# Fitting an antibody to a helical face of ComF

A surface that mixes oily and charged side chains poses a double problem: a binder has to shield the first kind from water while leaving the second solvated or paired. This site on competence protein ComF from Clostridium is such a surface, and the binder is an antibody Fv. Every structure and every change in binding here comes from computation, not measurement.

Target sequence: MPPYKNYAEDQVEHVLKSVLKDYPNICTCQKCLDDMSALALNSIKPKYVVSEEGKIYTTALNEIDKQEEISITAQVIRAVEKVSANPKHHEYR

Starting design: VH: QVQLVQSGAEVKKPGSSVKVSCKASGGGERIPRVSWVRQAPGQGLEWMGGIDLGEGTANYAQKFQGRVTITADESTSTAYMELSSLRSEDTAVYYCARGGLILKLLDFWGQGTLVTVSS VL: DIVMTQSPDSLAVSLGERATINCKSSQSLYNEKFQVNLVAWYQQKPGQPPKLLIYWAVVLESGVPDRFSGSGSGTDFTLTISSLQAEDVAVYYCQQTYSTPWTFGQGTKVEIK

Numbering runs sequentially along each chain and follows no antibody scheme. Binder residues are marked heavy or light; all others belong to the target. The site combines nonpolar I70, A74 and I77 with charged D22, R78 and E81. Each trial modifies the current lead, initially the starting design, and is compared with it.

## Trial 1: heavy G100P and D107A, light Y55W and V59I

Heavy G100 grazes E81, and heavy D107 forms a salt bridge with R78. Light Y55 rests on A74 and hydrogen-bonds to Q75, while light V59 covers I70, S71 and A74. Would these mutations strengthen the binder's grip?

Result: No, the predicted grip is far weaker, with no reliable pose. Losing a salt bridge or stiffening the heavy CDR3 loop with proline could be responsible, but no mutation is tested alone.

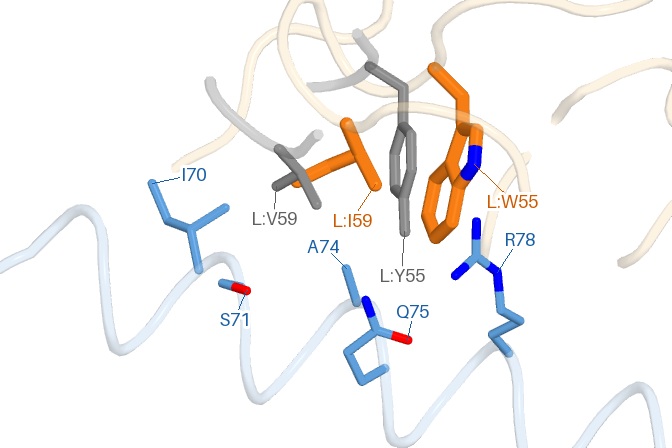
Light V59I and Y55W near target I70, A74 and R78, with old side chains gray, new ones orange and target residues blue. Each close-up shows one of several predicted models, with close polar atoms joined by dashes; the description keeps to bonds found in a majority of the models.

## Trial 2: heavy G100Q, I102V and L103F, light E61Y

Heavy G100 skims E81. Heavy I102 lies against Y23 and I77, its backbone hydrogen-bonded to E81. Heavy L103 covers I77 and R78, and light E61 pairs with R78. Is binding lost with these mutations?

Result: Yes, predicted binding declines steeply, and the binder's placement becomes uncertain. Reshaping two nonpolar contacts while removing a charge partner may spoil the fit around I77 and R78.

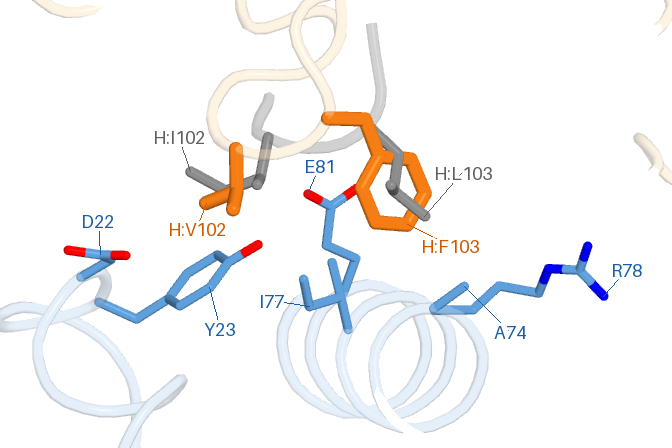
Heavy I102V and L103F with target Y23, I77, R78 and E81.

## Trial 3: heavy E29Y and I102D, light V59F

Heavy E29 just reaches A85, heavy I102 meets Y23, I77 and E81, and light V59 sits over I70, S71 and A74. Does this set strengthen or weaken the complex?

Result: It greatly weakens the modelled complex, leaving no convincing arrangement. Aspartate is probably costly to bury against nonpolar residues, and phenylalanine may be too large for the valine's place.

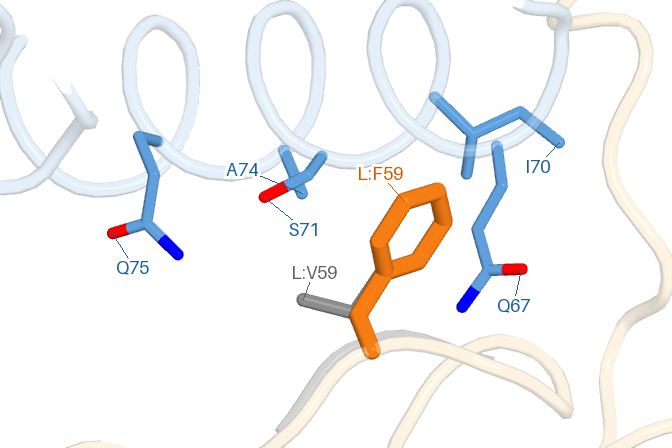
Light V59F laid onto the current lead's pose, near target I70, S71 and A74.

## Trial 4: heavy R30Y, I102L and L103F

Heavy R30 brushes A85, while heavy I102 and L103 together cover Y23, I77 and R78. Would these replacements tighten the grip?

Result: No, the computed grip is much weaker, and no dependable pose emerges. Both CDR3 replacements remain hydrophobic, which suggests that shape matters here too, although heavy R30Y may contribute.

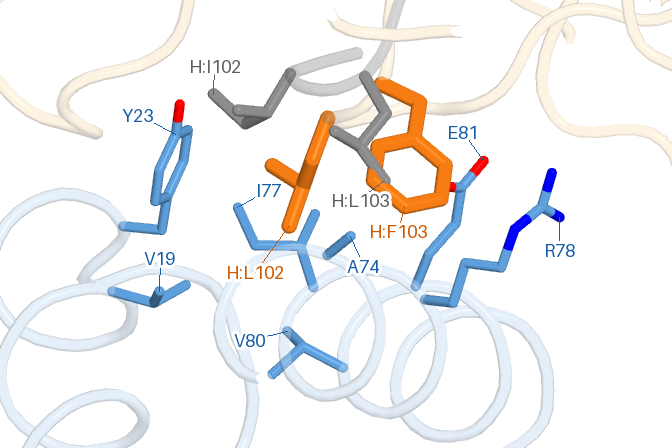
Heavy I102L and L103F among target Y23, I77, R78 and V80.

## Trial 5: heavy G100E, light F34Y and V59R

Heavy G100 lies at the edge of E81, light F34 leans on I77, and light V59 contacts I70, S71 and A74. Is binding lost with these more polar residues?

Result: Yes, expected binding falls sharply, and the new contacts cannot be read with confidence. Glutamate may repel E81, while arginine puts a long, charged side chain on a largely nonpolar patch.

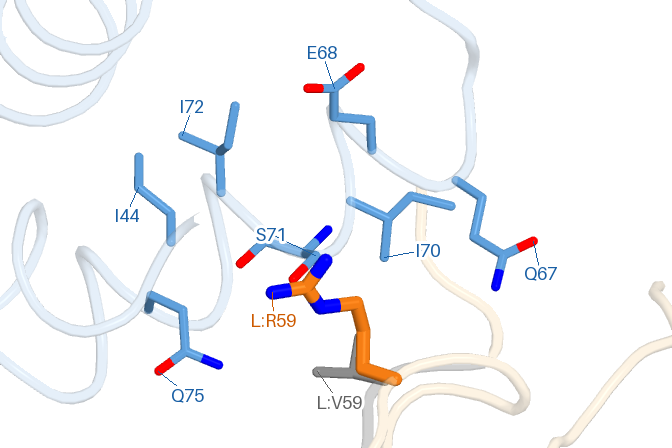
Light V59R overlaid on the current lead's pose, beside target Q67, I70 and S71.

## Trial 6: heavy R30E, light K33Y and W56N

Heavy R30 has only a glancing contact with A85. Light K33 forms a salt bridge with D22, and light W56 spans I70, T73, A74 and I77. Do the mutations strengthen or weaken the complex?

Result: They weaken it severely in the prediction, which settles on no clear pose. Asparagine cannot match tryptophan's broad ring, and tyrosine lacks lysine's charge; either loss could matter.

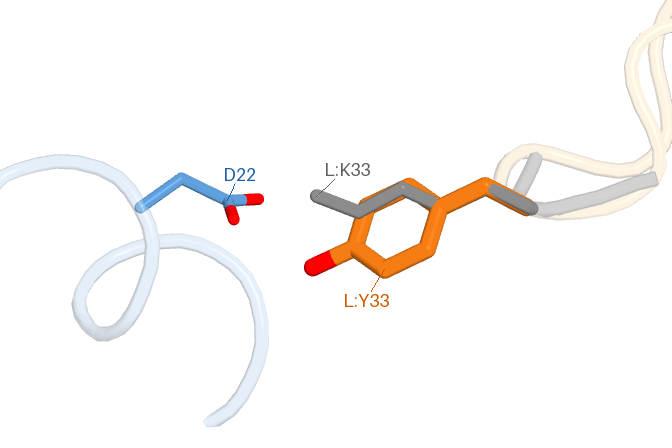
Light K33Y placed on the current lead's pose, with target D22.

## Trial 7: heavy L101I, light Y30F and V59I

Heavy L101 hydrogen-bonds to E81 through its backbone. Light Y30 has no lasting target contact, and light V59 covers I70, S71 and A74. Would these mutations strengthen the grip?

Result: Yes, predicted binding strengthens, and this design becomes the current lead. Heavy I101 now rests on I26, light I59 keeps the valine's partners, and light F30 stays off the target. Heavy I102 gains contact with E81, and backbone hydrogen bonds form from heavy L103 to E81 and heavy R30 to A85, though light V58 leaves I70. Isoleucine's branching close to the backbone may reseat the heavy loop, but the credit belongs to the set.

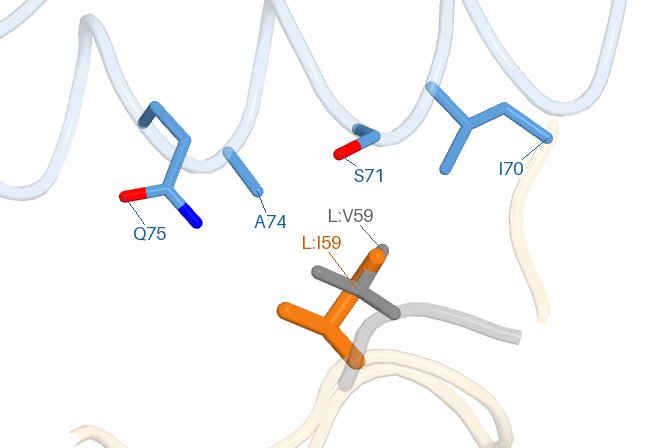
Light V59I with target I70, S71, A74 and Q75.

## Trial 8: heavy I102R, light K33D, Y55V and E61D

Heavy I102 now nestles among Y23, I77, V80 and E81, and light Y55 lies on A74 and R78. Light K33 pairs with D22, light E61 with R78. Is binding lost with these substitutions?

Result: Yes, computed binding drops a long way, without a trustworthy pose. Arginine probably fits the isoleucine's niche poorly, and light K33D sets an acid opposite another acid.

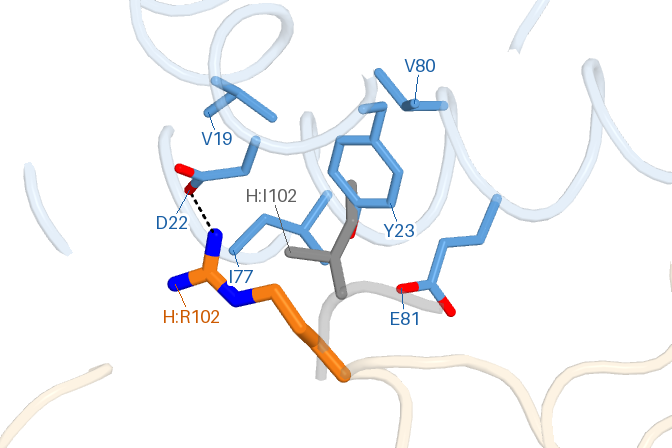
Heavy I102R amid target Y23, I77, V80 and E81.

## Trial 9: heavy P32L and G100T, light W102F

Heavy G100 grazes E81; neither heavy P32 nor light W102 consistently touches the target. Does this combination strengthen or weaken the complex?

Result: It weakens the predicted complex. Heavy L32 and T100 only brush E81. Light Y55 gains a hydrogen bond to Q75, but heavy I101 leaves I26, heavy I102 loses its packing against E81, and heavy L103 loses its backbone bond there. The heavy CDR3 loop seems to shift unfavorably.

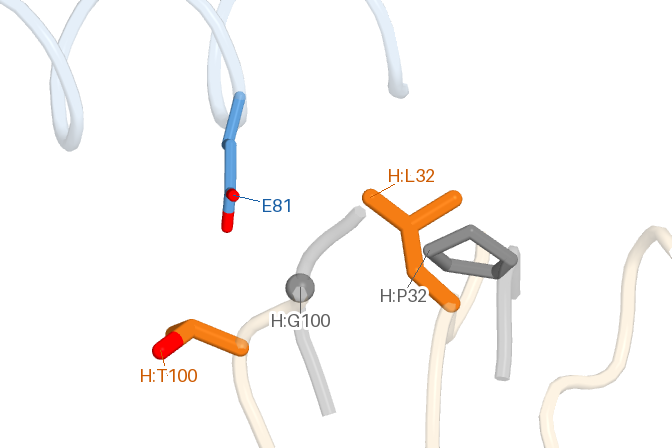
Heavy G100T and P32L beside target E81.

## Trial 10: heavy G100T, light V58S and S99E

Heavy G100 and light V58 make marginal contact with E81 and Q67 respectively, and light S99 has no regular target partner. Would these mutations improve the grip?

Result: No, the modelled grip weakens. Light S58 hydrogen-bonds to Q67 and heavy L103 reaches A74, but heavy T100 only skims E81 and light E99 finds no partner. The same heavy CDR3 contacts disappear as in trial 9, probably outweighing the gains.

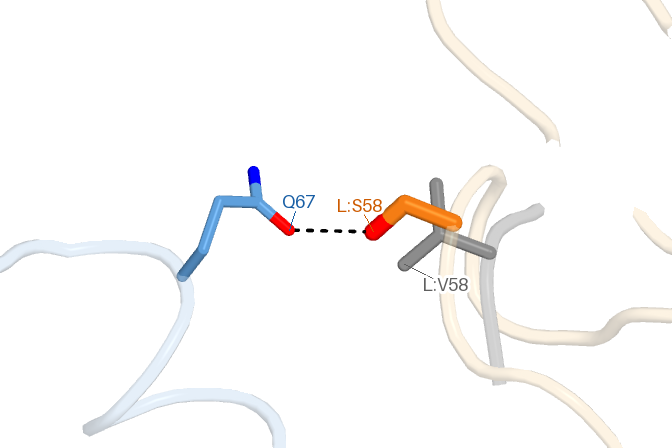
Light V58S next to target Q67.

## Trial 11: heavy L53V, E55S and G100T, light T97N

Heavy G100 just reaches E81, and the other three residues make no persistent target contact. Is binding lost with this set?

Result: No, predicted binding improves, and all four mutations pass into the current lead. Heavy T100 now hydrogen-bonds to E81, and heavy L105 settles against R78; the other new residues stay off the target. A hydroxyl suits a carboxylate, but the same threonine lacks this bond in trials 9 and 10. Its value seems to depend on the accompanying mutations, in a way the contacts do not explain.

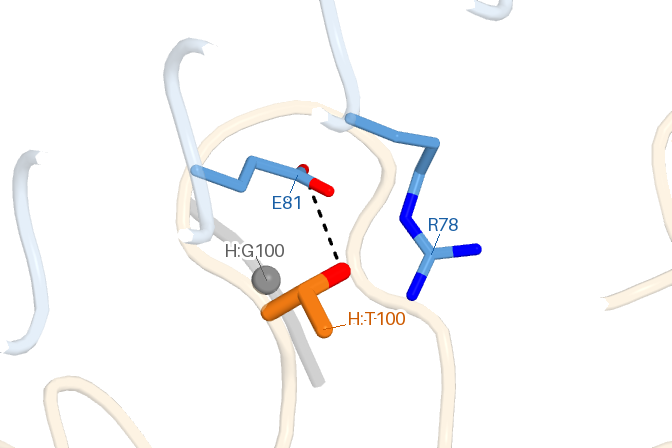
Heavy G100T with target R78 and E81.

## Trial 12: heavy I101K and L103I, light K33R and F34V

Heavy I101 touches I26 and E81. Heavy L103 lies along I77, R78 and E81, with a backbone bond to the last. Light K33 pairs with D22, and light F34 meets I77. Do these mutations strengthen or weaken the complex?

Result: They weaken the computed complex greatly, and its geometry is unresolved. Lysine may be ill suited beside I26, while heavy L103I and light F34V could leave I77 poorly covered.

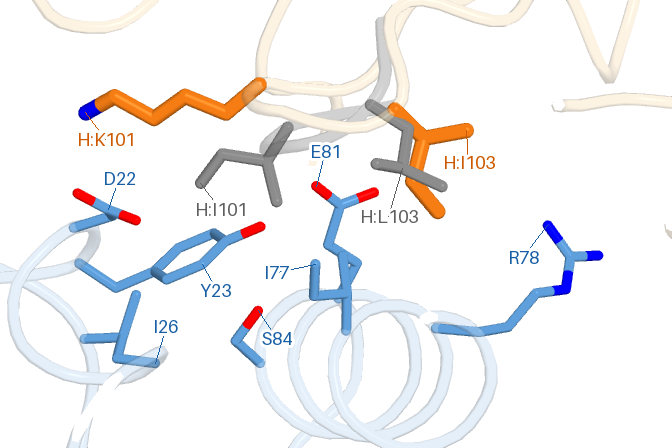
Heavy L103I and I101K near target I26, I77, R78 and E81.

## Trial 13: heavy I102T, light Y55H and I59L

Heavy I102 sits among Y23, I77, V80 and E81. Light Y55 covers A74 and R78, and light I59 touches S71 and A74. Would these substitutions strengthen the grip?

Result: No, the expected grip is far weaker, with no credible placement. Threonine and histidine are smaller and more polar than the residues they replace, so they probably bury less nonpolar surface.

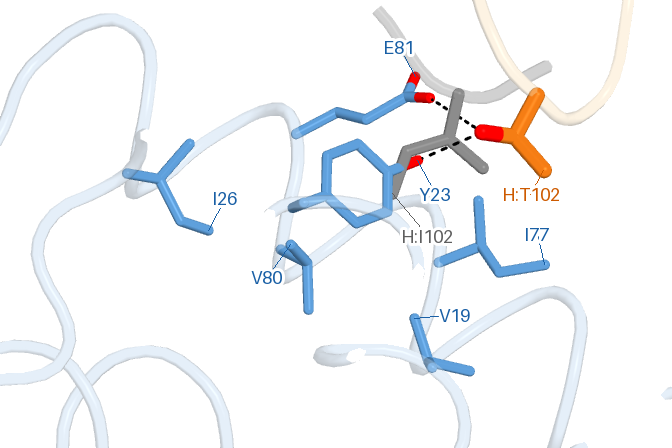
Heavy I102T with target Y23, I77, V80 and E81.

## Trial 14: heavy G28K and G99T, light V58S

Heavy G28 skirts A85 and N86, while heavy G99 and light V58 have no stable target contact in the current lead. Is binding lost with these mutations?

Result: No, the prediction shows a gain, and all three join the current lead. Light S58 hydrogen-bonds to Q67, heavy K28 only grazes A85 and N86, and heavy T99 finds no target partner. The serine's bond plausibly helps because, unlike in trial 10, no contacts are lost, though indirect effects of the other mutations remain possible.

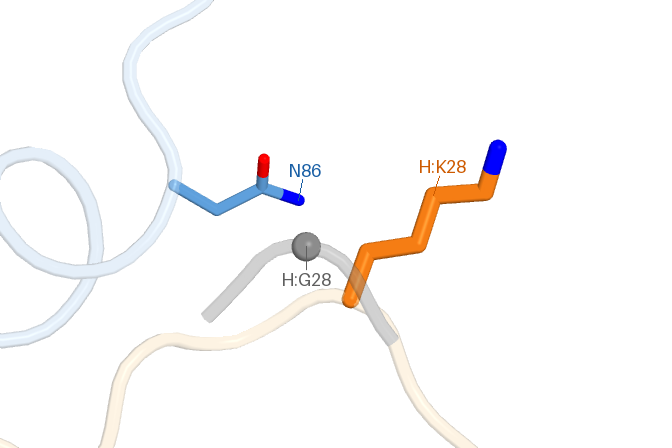
Heavy G28K beside target N86.

## Trial 15: heavy I102P, light K33G and Y55W

Heavy I102 fills its nonpolar niche and bonds to E81 through its backbone. Light K33 pairs with D22, and light Y55 rests on A74 and R78. Does this set strengthen or weaken the complex?

Result: It weakens the predicted complex drastically, leaving the pose in doubt. Proline has no backbone NH to offer E81 and glycine cannot form a salt bridge, both likely costs.

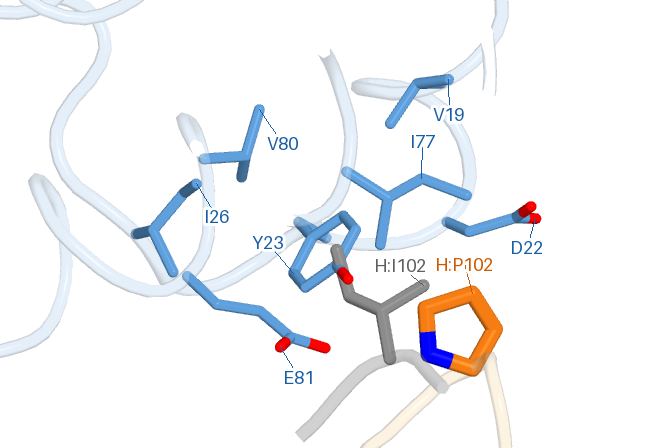
Heavy I102P among target Y23, I77, V80 and E81.

## Trial 16: heavy I101D, light I59R and E61R

Heavy I101 leans on I26, light I59 covers I70, S71 and A74, and light E61 pairs with R78. Would these charged replacements strengthen the grip?

Result: No, modelled binding is much weaker, and no reliable complex forms. Two nonpolar contacts receive charges, and light E61R probably turns attraction to R78 into repulsion.

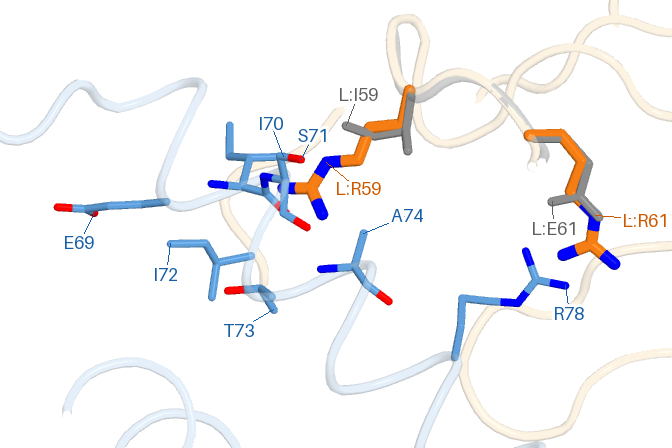
Light I59R and E61R superimposed on the current lead's pose, near target I70, S71, A74 and R78.

## Trial 17: heavy I102A, light F34Y and Y55M

Heavy I102 contacts Y23, I77, V80 and E81, light F34 meets I77, and light Y55 covers A74 and R78. Is binding lost with these mutations?

Result: Yes, predicted binding declines sharply. Heavy A102 keeps only Y23, light M55 keeps only R78, and light Y34 trades I77 for a hydrogen bond to D22. Heavy T100 lets go of E81, while heavy I101 moves from I26 to Y23 and gains a backbone bond to E81. The new bonds apparently cannot repay the packing lost along the helix.

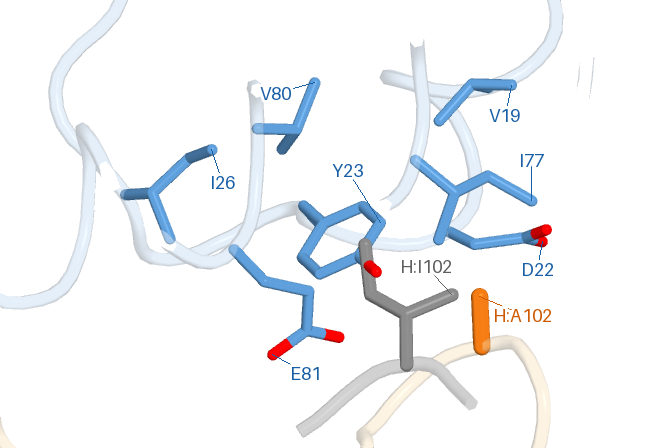
Heavy I102A with target Y23, I26, I77, V80 and E81.

## What this target wants from a binder

The best design overall comes from trial 14. It carries heavy G28K, L53V, E55S, G99T, G100T and L101I, with light Y30F, V58S, V59I and T97N. It is predicted to bind far better than the starting design, through a confidently modelled interface.

Final design: VH: QVQLVQSGAEVKKPGSSVKVSCKASGGKERIPRVSWVRQAPGQGLEWMGGIDVGSGTANYAQKFQGRVTITADESTSTAYMELSSLRSEDTAVYYCARTTIILKLLDFWGQGTLVTVSS VL: DIVMTQSPDSLAVSLGERATINCKSSQSLFNEKFQVNLVAWYQQKPGQPPKLLIYWASILESGVPDRFSGSGSGTDFTLTISSLQAEDVAVYYCQQNYSTPWTFGQGTKVEIK

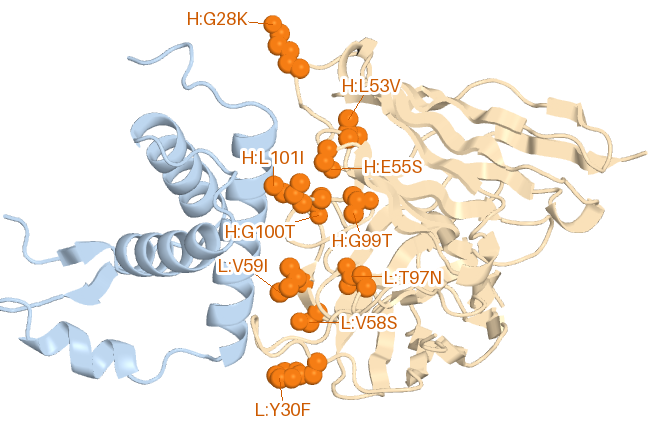
The whole final complex, with the target pale blue, the binder pale orange and side chains that differ from the start as orange spheres.

The predictions favor closely fitted nonpolar side chains around I77: heavy I102 and L103, with the rings of light F34 and W56. Every set that replaces heavy I102 fares far worse, even with leucine or valine. Heavy I101 extends the cover to I26, light V36 and I59 to I70, and light Y55 to A74 and R78.

Around this core, they favor matched polar partners: the acids heavy D107 and light E61 for R78, and light K33 for D22. E81 takes hydrogen bonds from heavy T100 and the backbone of heavy I102 and L103, while Q67 pairs with light S58. The two small hydroxyl residues accompany gains only when the heavy CDR3 loop keeps its other contacts.

The predictions disfavor charges at heavy 101, heavy 102 or light 59, disturbed salt bridges, and hydrogen bonds bought at the cost of core packing. Because the mutations always come in groups, each preference is an inference from recurring patterns.